Q: What is the target?

A: It is the head-to-tail stopper protein from Pseudomonas, or possibly one domain of it.

Q: The target sequence is: MAEYGLATWDENGVQQIGPASFTLRTVFSTLVTFSGAATGTGASQTFSVPGVNPQNCTAVVVPIGPYTTDQHILVQYEPEILTDQIRVWRGHRTAFEGQFGTGTQRLIVSRFK

The starting design, a 68-residue minibinder, is: DRELLRVIAELLTELIAQLEDGENPEEVIEAFEERFKEAFKEYAPPDVKSIRAYVNHKGRTFKIEAKN

Predicted complex (target, then binder):
Amino acid sequence: MAEYGLATWDENGVQQIGPASFTLRTVFSTLVTFSGAATGTGASQTFSVPGVNPQNCTAVVVPIGPYTTDQHILVQYEPEILTDQIRVWRGHRTAFEGQFGTGTQRLIVSRFK
Amino acid sequence: DRELLRVIAELLTELIAQLEDGENPEEVIEAFEERFKEAFKEYAPPDVKSIRAYVNHKGRTFKIEAKN
């Protein structure tokens, strides 16, 4: 089980945020694959993740495995946090056509405690 | 404010993904530290003078710090 914490201090050394009040817990992990010609705009996949919303979690999509060249993954997929679901876009939601990635990346969703 | 915490949470979640994928922990934590310090410098509000992240992986705890 992966848990992570964060603490901050002000100029007087007073702790403002501590590990007990800021903890991340991984609640969802999956592989996301987009394949085929990069001709669709707005292509996305949606994953049900009960309990998430834009205020209580963060999501990232990262390439997996070793790279032999950077050319294979030019555009990281973009997660969008919704109520009880994560939508993963093949490119940036406002990206120009042709700025789409291909292949498999990992979606990780962490909730704030 | 909330920008710092959001950016750091994204970096931590990315680190989690890299560790779960079996990447070399020492290499990925070292790279994270650079990004963490850069994010702190860019996004820290004036009243936040230092930050520390605690990362637990396979029973080991790593501490990564940045100061303004």

Where does it sit?

A: The binder's first helix lies across a largely hydrophobic sheet that includes the target's L24, V60, V62 and I108. A binder strand pairs with the target's strand from G5 to W9. All structures and changes in binding here are computed, not measured.

Q: Give a verdict on the binder mutation E to D at position 10: tighter, looser, or the same?

A: About the same, by prediction. On the first helix, E10 only grazes the target's T58 and V60. The shorter D10 hydrogen-bonds to T58, to no evident benefit, so the starting design stays.

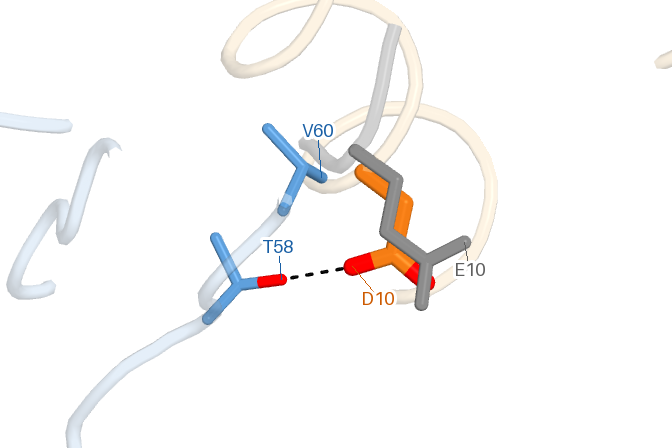
E to D at position 10 near the target's T58 and V60, with the old side chain gray, the new one orange and target residues blue. Each close-up shows one of several predicted models, with close polar atoms joined by dashes; some don't hold up in repeat predictions, and the text doesn't count them.

Q: What does A to T at position 9 do to affinity?

A: It raises predicted affinity greatly and is carried forward. Both residues touch the target's L24, but T9 meets T58 in place of F112. Along the same helix, the binder's L12 moves from L24 to the target's Y4, and its T13 switches a hydrogen bond from S110 to Y4. The larger, branched side chain may seat the helix better.

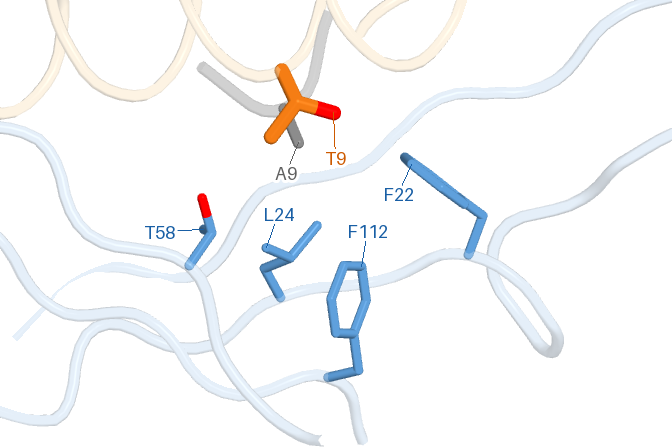
A to T at position 9, with the target's L24, T58 and F112.

Q: Does Y to F at position 54 weaken the binder's hold?

A: No, the predicted hold hardly changes, and Y54 stays. This strand residue keeps its backbone bond to the target's G5 and its contact with P19, trading L6 for E3, Y4 and T23. The hydroxyl seems dispensable.

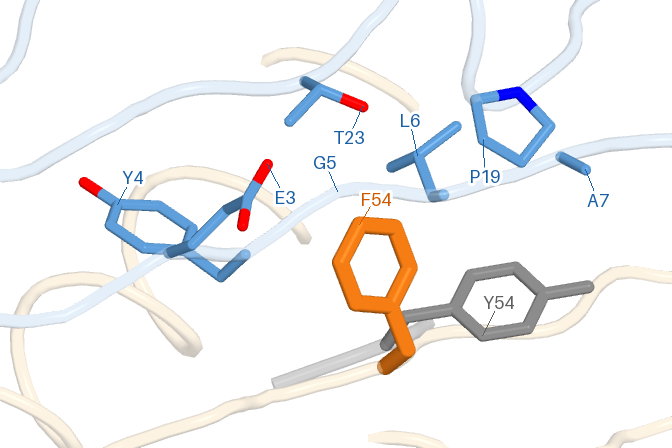
Y to F at position 54, with the target's Y4, G5, P19 and T23.

Q: Claim: H to V at position 57 beats the best design so far. Agree or disagree?

A: Disagree; predicted binding is far worse. Either residue on this strand rests against the target's A2, so the local contact does not explain it. Elsewhere, the binder's L5 and Y54 lose the target's L6, and its E20 loses R106.

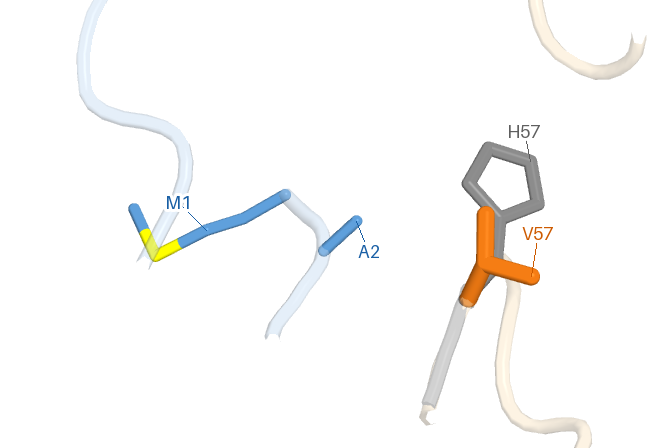
H to V at position 57, beside the target's M1 and A2.

Q: Rate E to Q at position 20: helps, hurts, or neutral?

A: It hurts badly in the prediction. E20, late in the first helix, lies against the target's R106, while the Q20 candidate cannot be placed reliably. Glutamine is similar in size but uncharged, suggesting that negative charge matters beside this arginine.

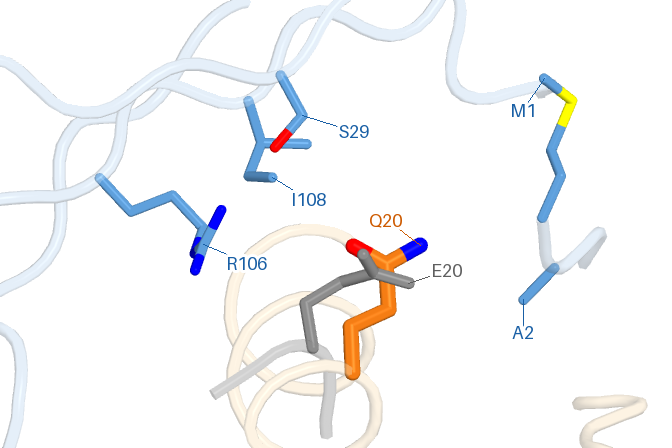
E to Q at position 20, with the target's S29, R106 and I108.

Q: Does E to L at position 20 leave affinity intact?

A: No, predicted affinity drops steeply, and no dependable complex emerges. Leucine offers R106 neither charge nor hydrogen bonds, and hydrophobic bulk apparently cannot compensate.

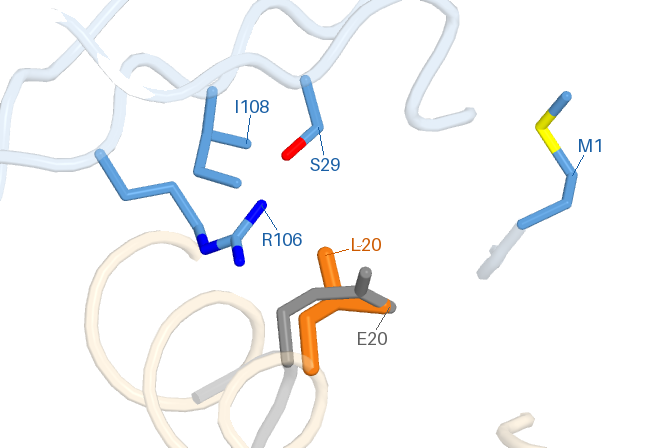
E to L at position 20, with the target's S29, R106 and I108.

Q: Is binding tighter, looser, or the same with L to S at position 12?

A: Much looser, as modelled. From the first helix, L12 covers the target's Y4 and G5; with serine, the binder's placement is uncertain. A small polar side chain probably leaves that hydrophobic space unfilled.

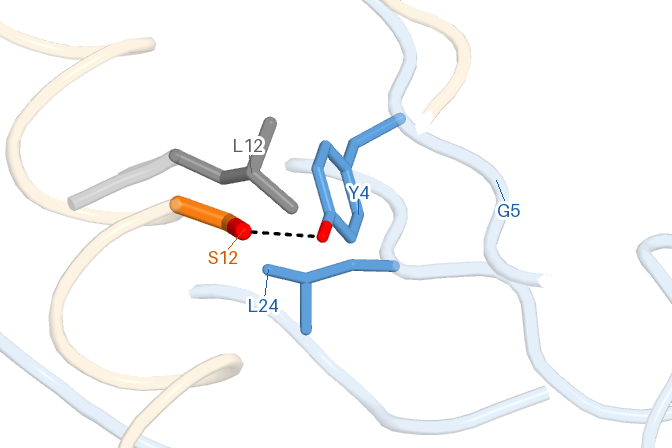
L to S at position 12, with the target's Y4, G5 and L24.

Q: How does E to D at position 20 affect affinity?

A: It lowers predicted affinity sharply, although D20 keeps the charge and still touches the target's R106. The contacts show no clear cause, but aspartate is shorter, so reach may matter as well as charge.

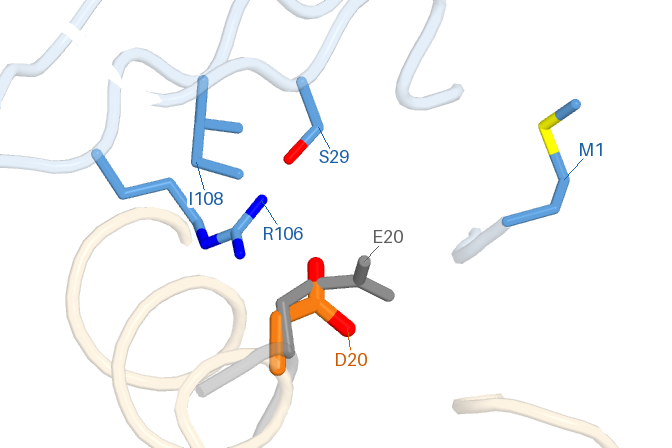
E to D at position 20, with the target's S29, R106 and I108.

Q: Does Q to H at position 18 loosen the hold?

A: No, the predicted hold is firmer, making this the best design so far. Q18, on the first helix, has no lasting target contact. H18 meets the target's V62 and Y67 and hydrogen-bonds to the backbone of G65. The binder's E23 also engages P66 and Y67, though its D21 packs less against the target. A ring that both packs and hydrogen-bonds plausibly anchors this target loop.

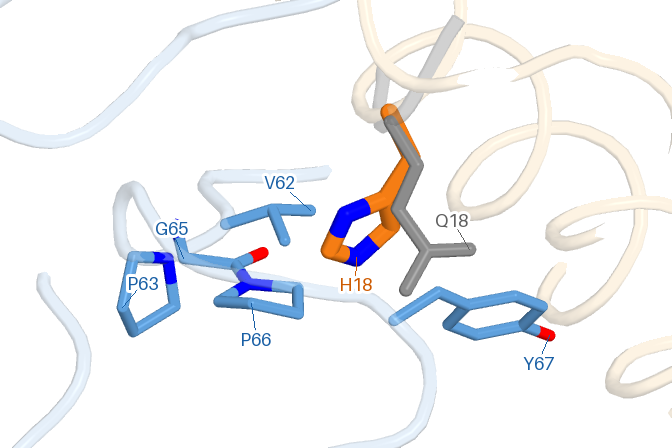
Q to H at position 18, with the target's V62, G65 and Y67.

Q: Claim: A to F at position 17 with V to L at position 28 improves binding. Agree?

A: Disagree; the pair is predicted to be far worse, with no trustworthy binding arrangement. A17 sits against the target's V62 and I108, and V28, on the second helix, against Y67. Either enlargement could crowd the interface, but their effects cannot be separated.

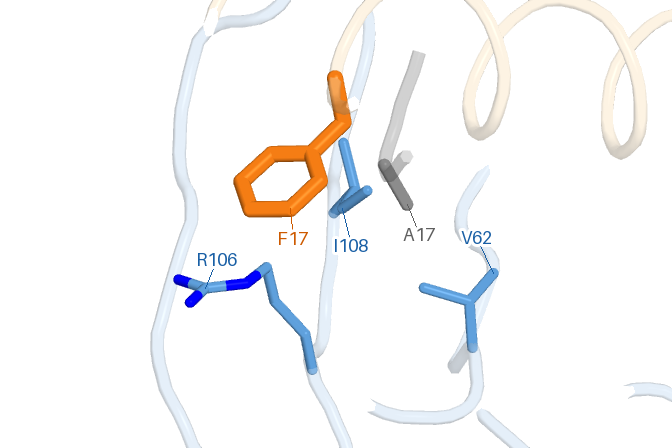
A to F at position 17, with the target's V62, R106 and I108.

Q: Does A to S at position 17 with A to P at position 31 help, hurt, or do neither?

A: It hurts predicted binding. S17 still touches the target's V62 and I108, and P31 adds T68 to its Y67 contact, but the binder's I16 and E20 lose I108. A hydroxyl may suit that greasy patch poorly, or proline may strain the second helix.

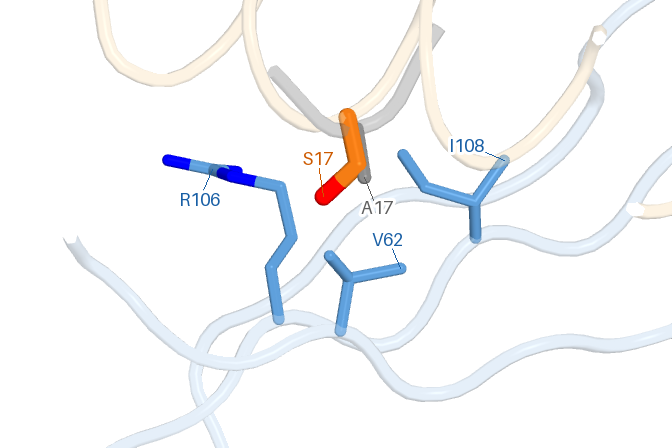
A to S at position 17, with the target's V62, R106 and I108.

Q: Is affinity intact after E to Q at position 10 with Y to F at position 54?

A: Predicted affinity actually increases, and both mutations are kept. Q10 only brushes the target's V60, as E10 does. F54 adds E3, Y4 and T23 to its contacts, and the binder's R35 gains a hydrogen bond to Y67. F54 alone is neutral in an earlier design and Q10 is never tried alone, so the credit belongs to the pair.

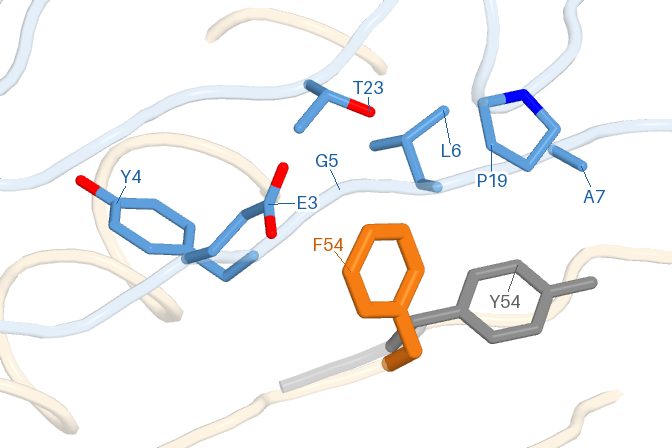
Y to F at position 54, with the target's E3, Y4, P19 and T23.

Q: What is the verdict on D to S at position 47: tighter, looser, or the same?

A: Much the same, as computed, so D47 stays. Either loop residue hydrogen-bonds to the target's Q16 through its own backbone, which probably makes the side chain secondary.

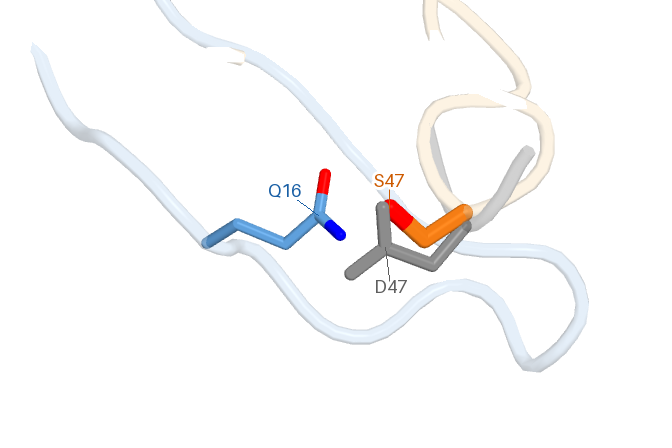
D to S at position 47, beside the target's Q16.

Q: What does V to I at position 28 do to affinity?

A: It lowers predicted affinity. V28 rests on the target's Y67, whereas I28 finds no consistent partner. Despite gains elsewhere, the binder's H18 loses V62 and its E23 loses P66. The extra bulk may disturb the fit around that loop.

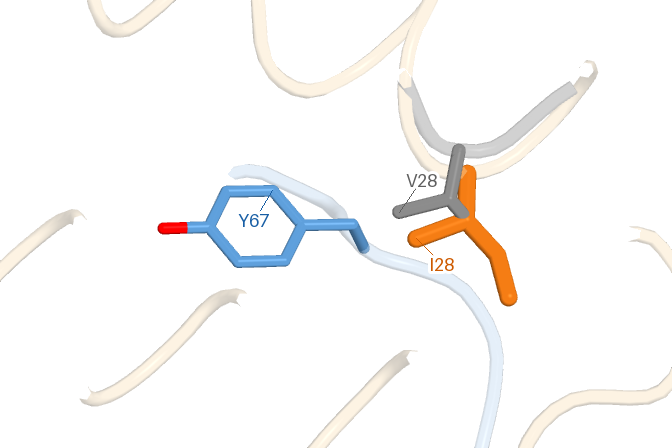
V to I at position 28, beside the target's Y67.

Q: Does E to S at position 20 reduce the hold?

A: Yes, the predicted hold is greatly reduced. In the best design so far, E20 hydrogen-bonds to the target's S29 and lies against R106 and I108. S20 retains only R106, consistent with a need for both length and charge.

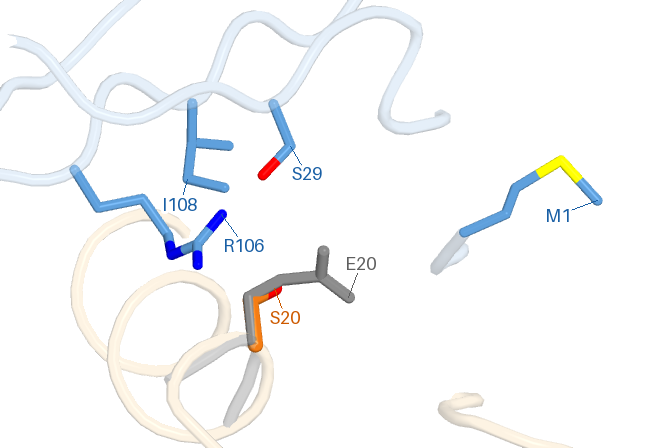
E to S at position 20, with the target's S29, R106 and I108.

Q: Claim: E to L at position 20 with N to I at position 56 binds better. Agree or disagree?

A: Disagree; it is predicted to bind far worse. L20 loses the bond to the target's S29 and merely skims R106 and I108, while I56 preserves the strand's backbone bond to E3. Leucine is the likelier cause, given its earlier result alone.

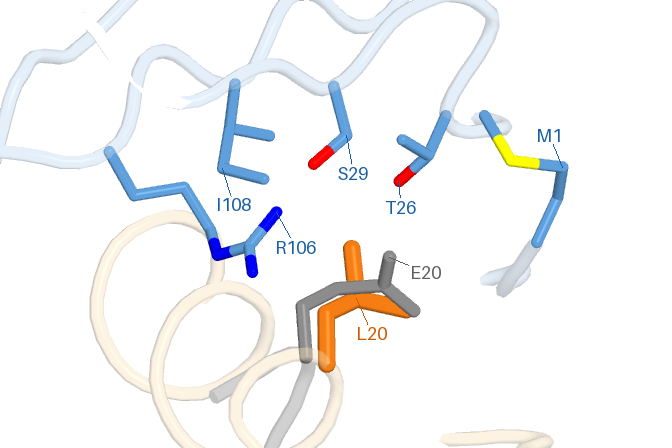
E to L at position 20, with the target's T26, S29, R106 and I108.

Q: Rate R to K at position 35: helps, hurts, or neutral?

A: Neutral in the prediction, so R35 stays. On the second helix, K35 still leans on the target's Y67 but loses arginine's hydrogen bonds to it, suggesting those bonds add little.

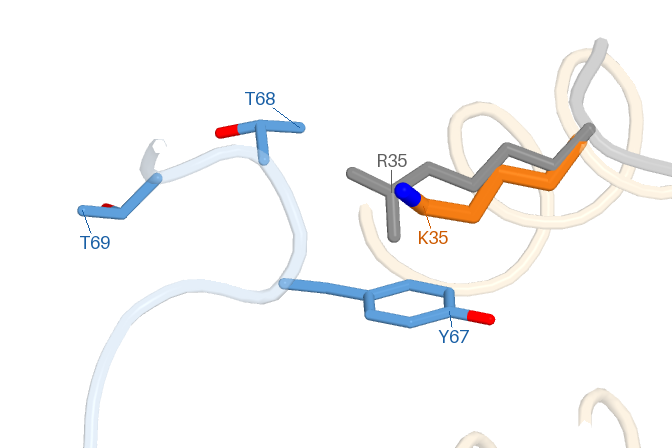
R to K at position 35, with the target's Y67, T68 and T69.

Q: Which design is best overall?

A: The candidate carrying T9, Q10, H18 and F54, which has a confidently modelled interface and is predicted to bind far better than the start.

Its sequence is: DRELLRVITQLLTELIAHLEDGENPEEVIEAFEERFKEAFKEYAPPDVKSIRAFVNHKGRTFKIEAKN

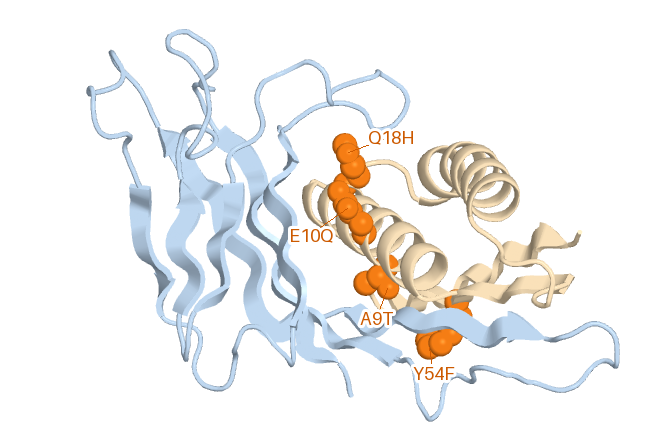
The final complex, with the target pale blue, the binder pale orange and the mutated side chains as orange spheres.

Q: What does this target want from a binder?

A: The predictions favor a helix fitted closely to the sheet, with threonine at binder position 9 against the target's L24 and a sizeable hydrophobic residue at 12 over Y4. Position 20 needs glutamate's apparent combination of charge and reach beside R106 and S29. Histidine at 18 and valine at 28 suit the loop around Y67.

Binder positions 49 to 56 pair with the target's strand through the backbone, with an aromatic ring at 54 beside P19. Glutamine at 10 and phenylalanine at 54 are favored together, while 35 and 47 tolerate the swaps tried.

The predictions disfavor shortening or neutralizing E20, serine at 12, isoleucine at 28 and valine at 57. Alanine looks safest at 17 and 31, though those positions change only in paired mutations.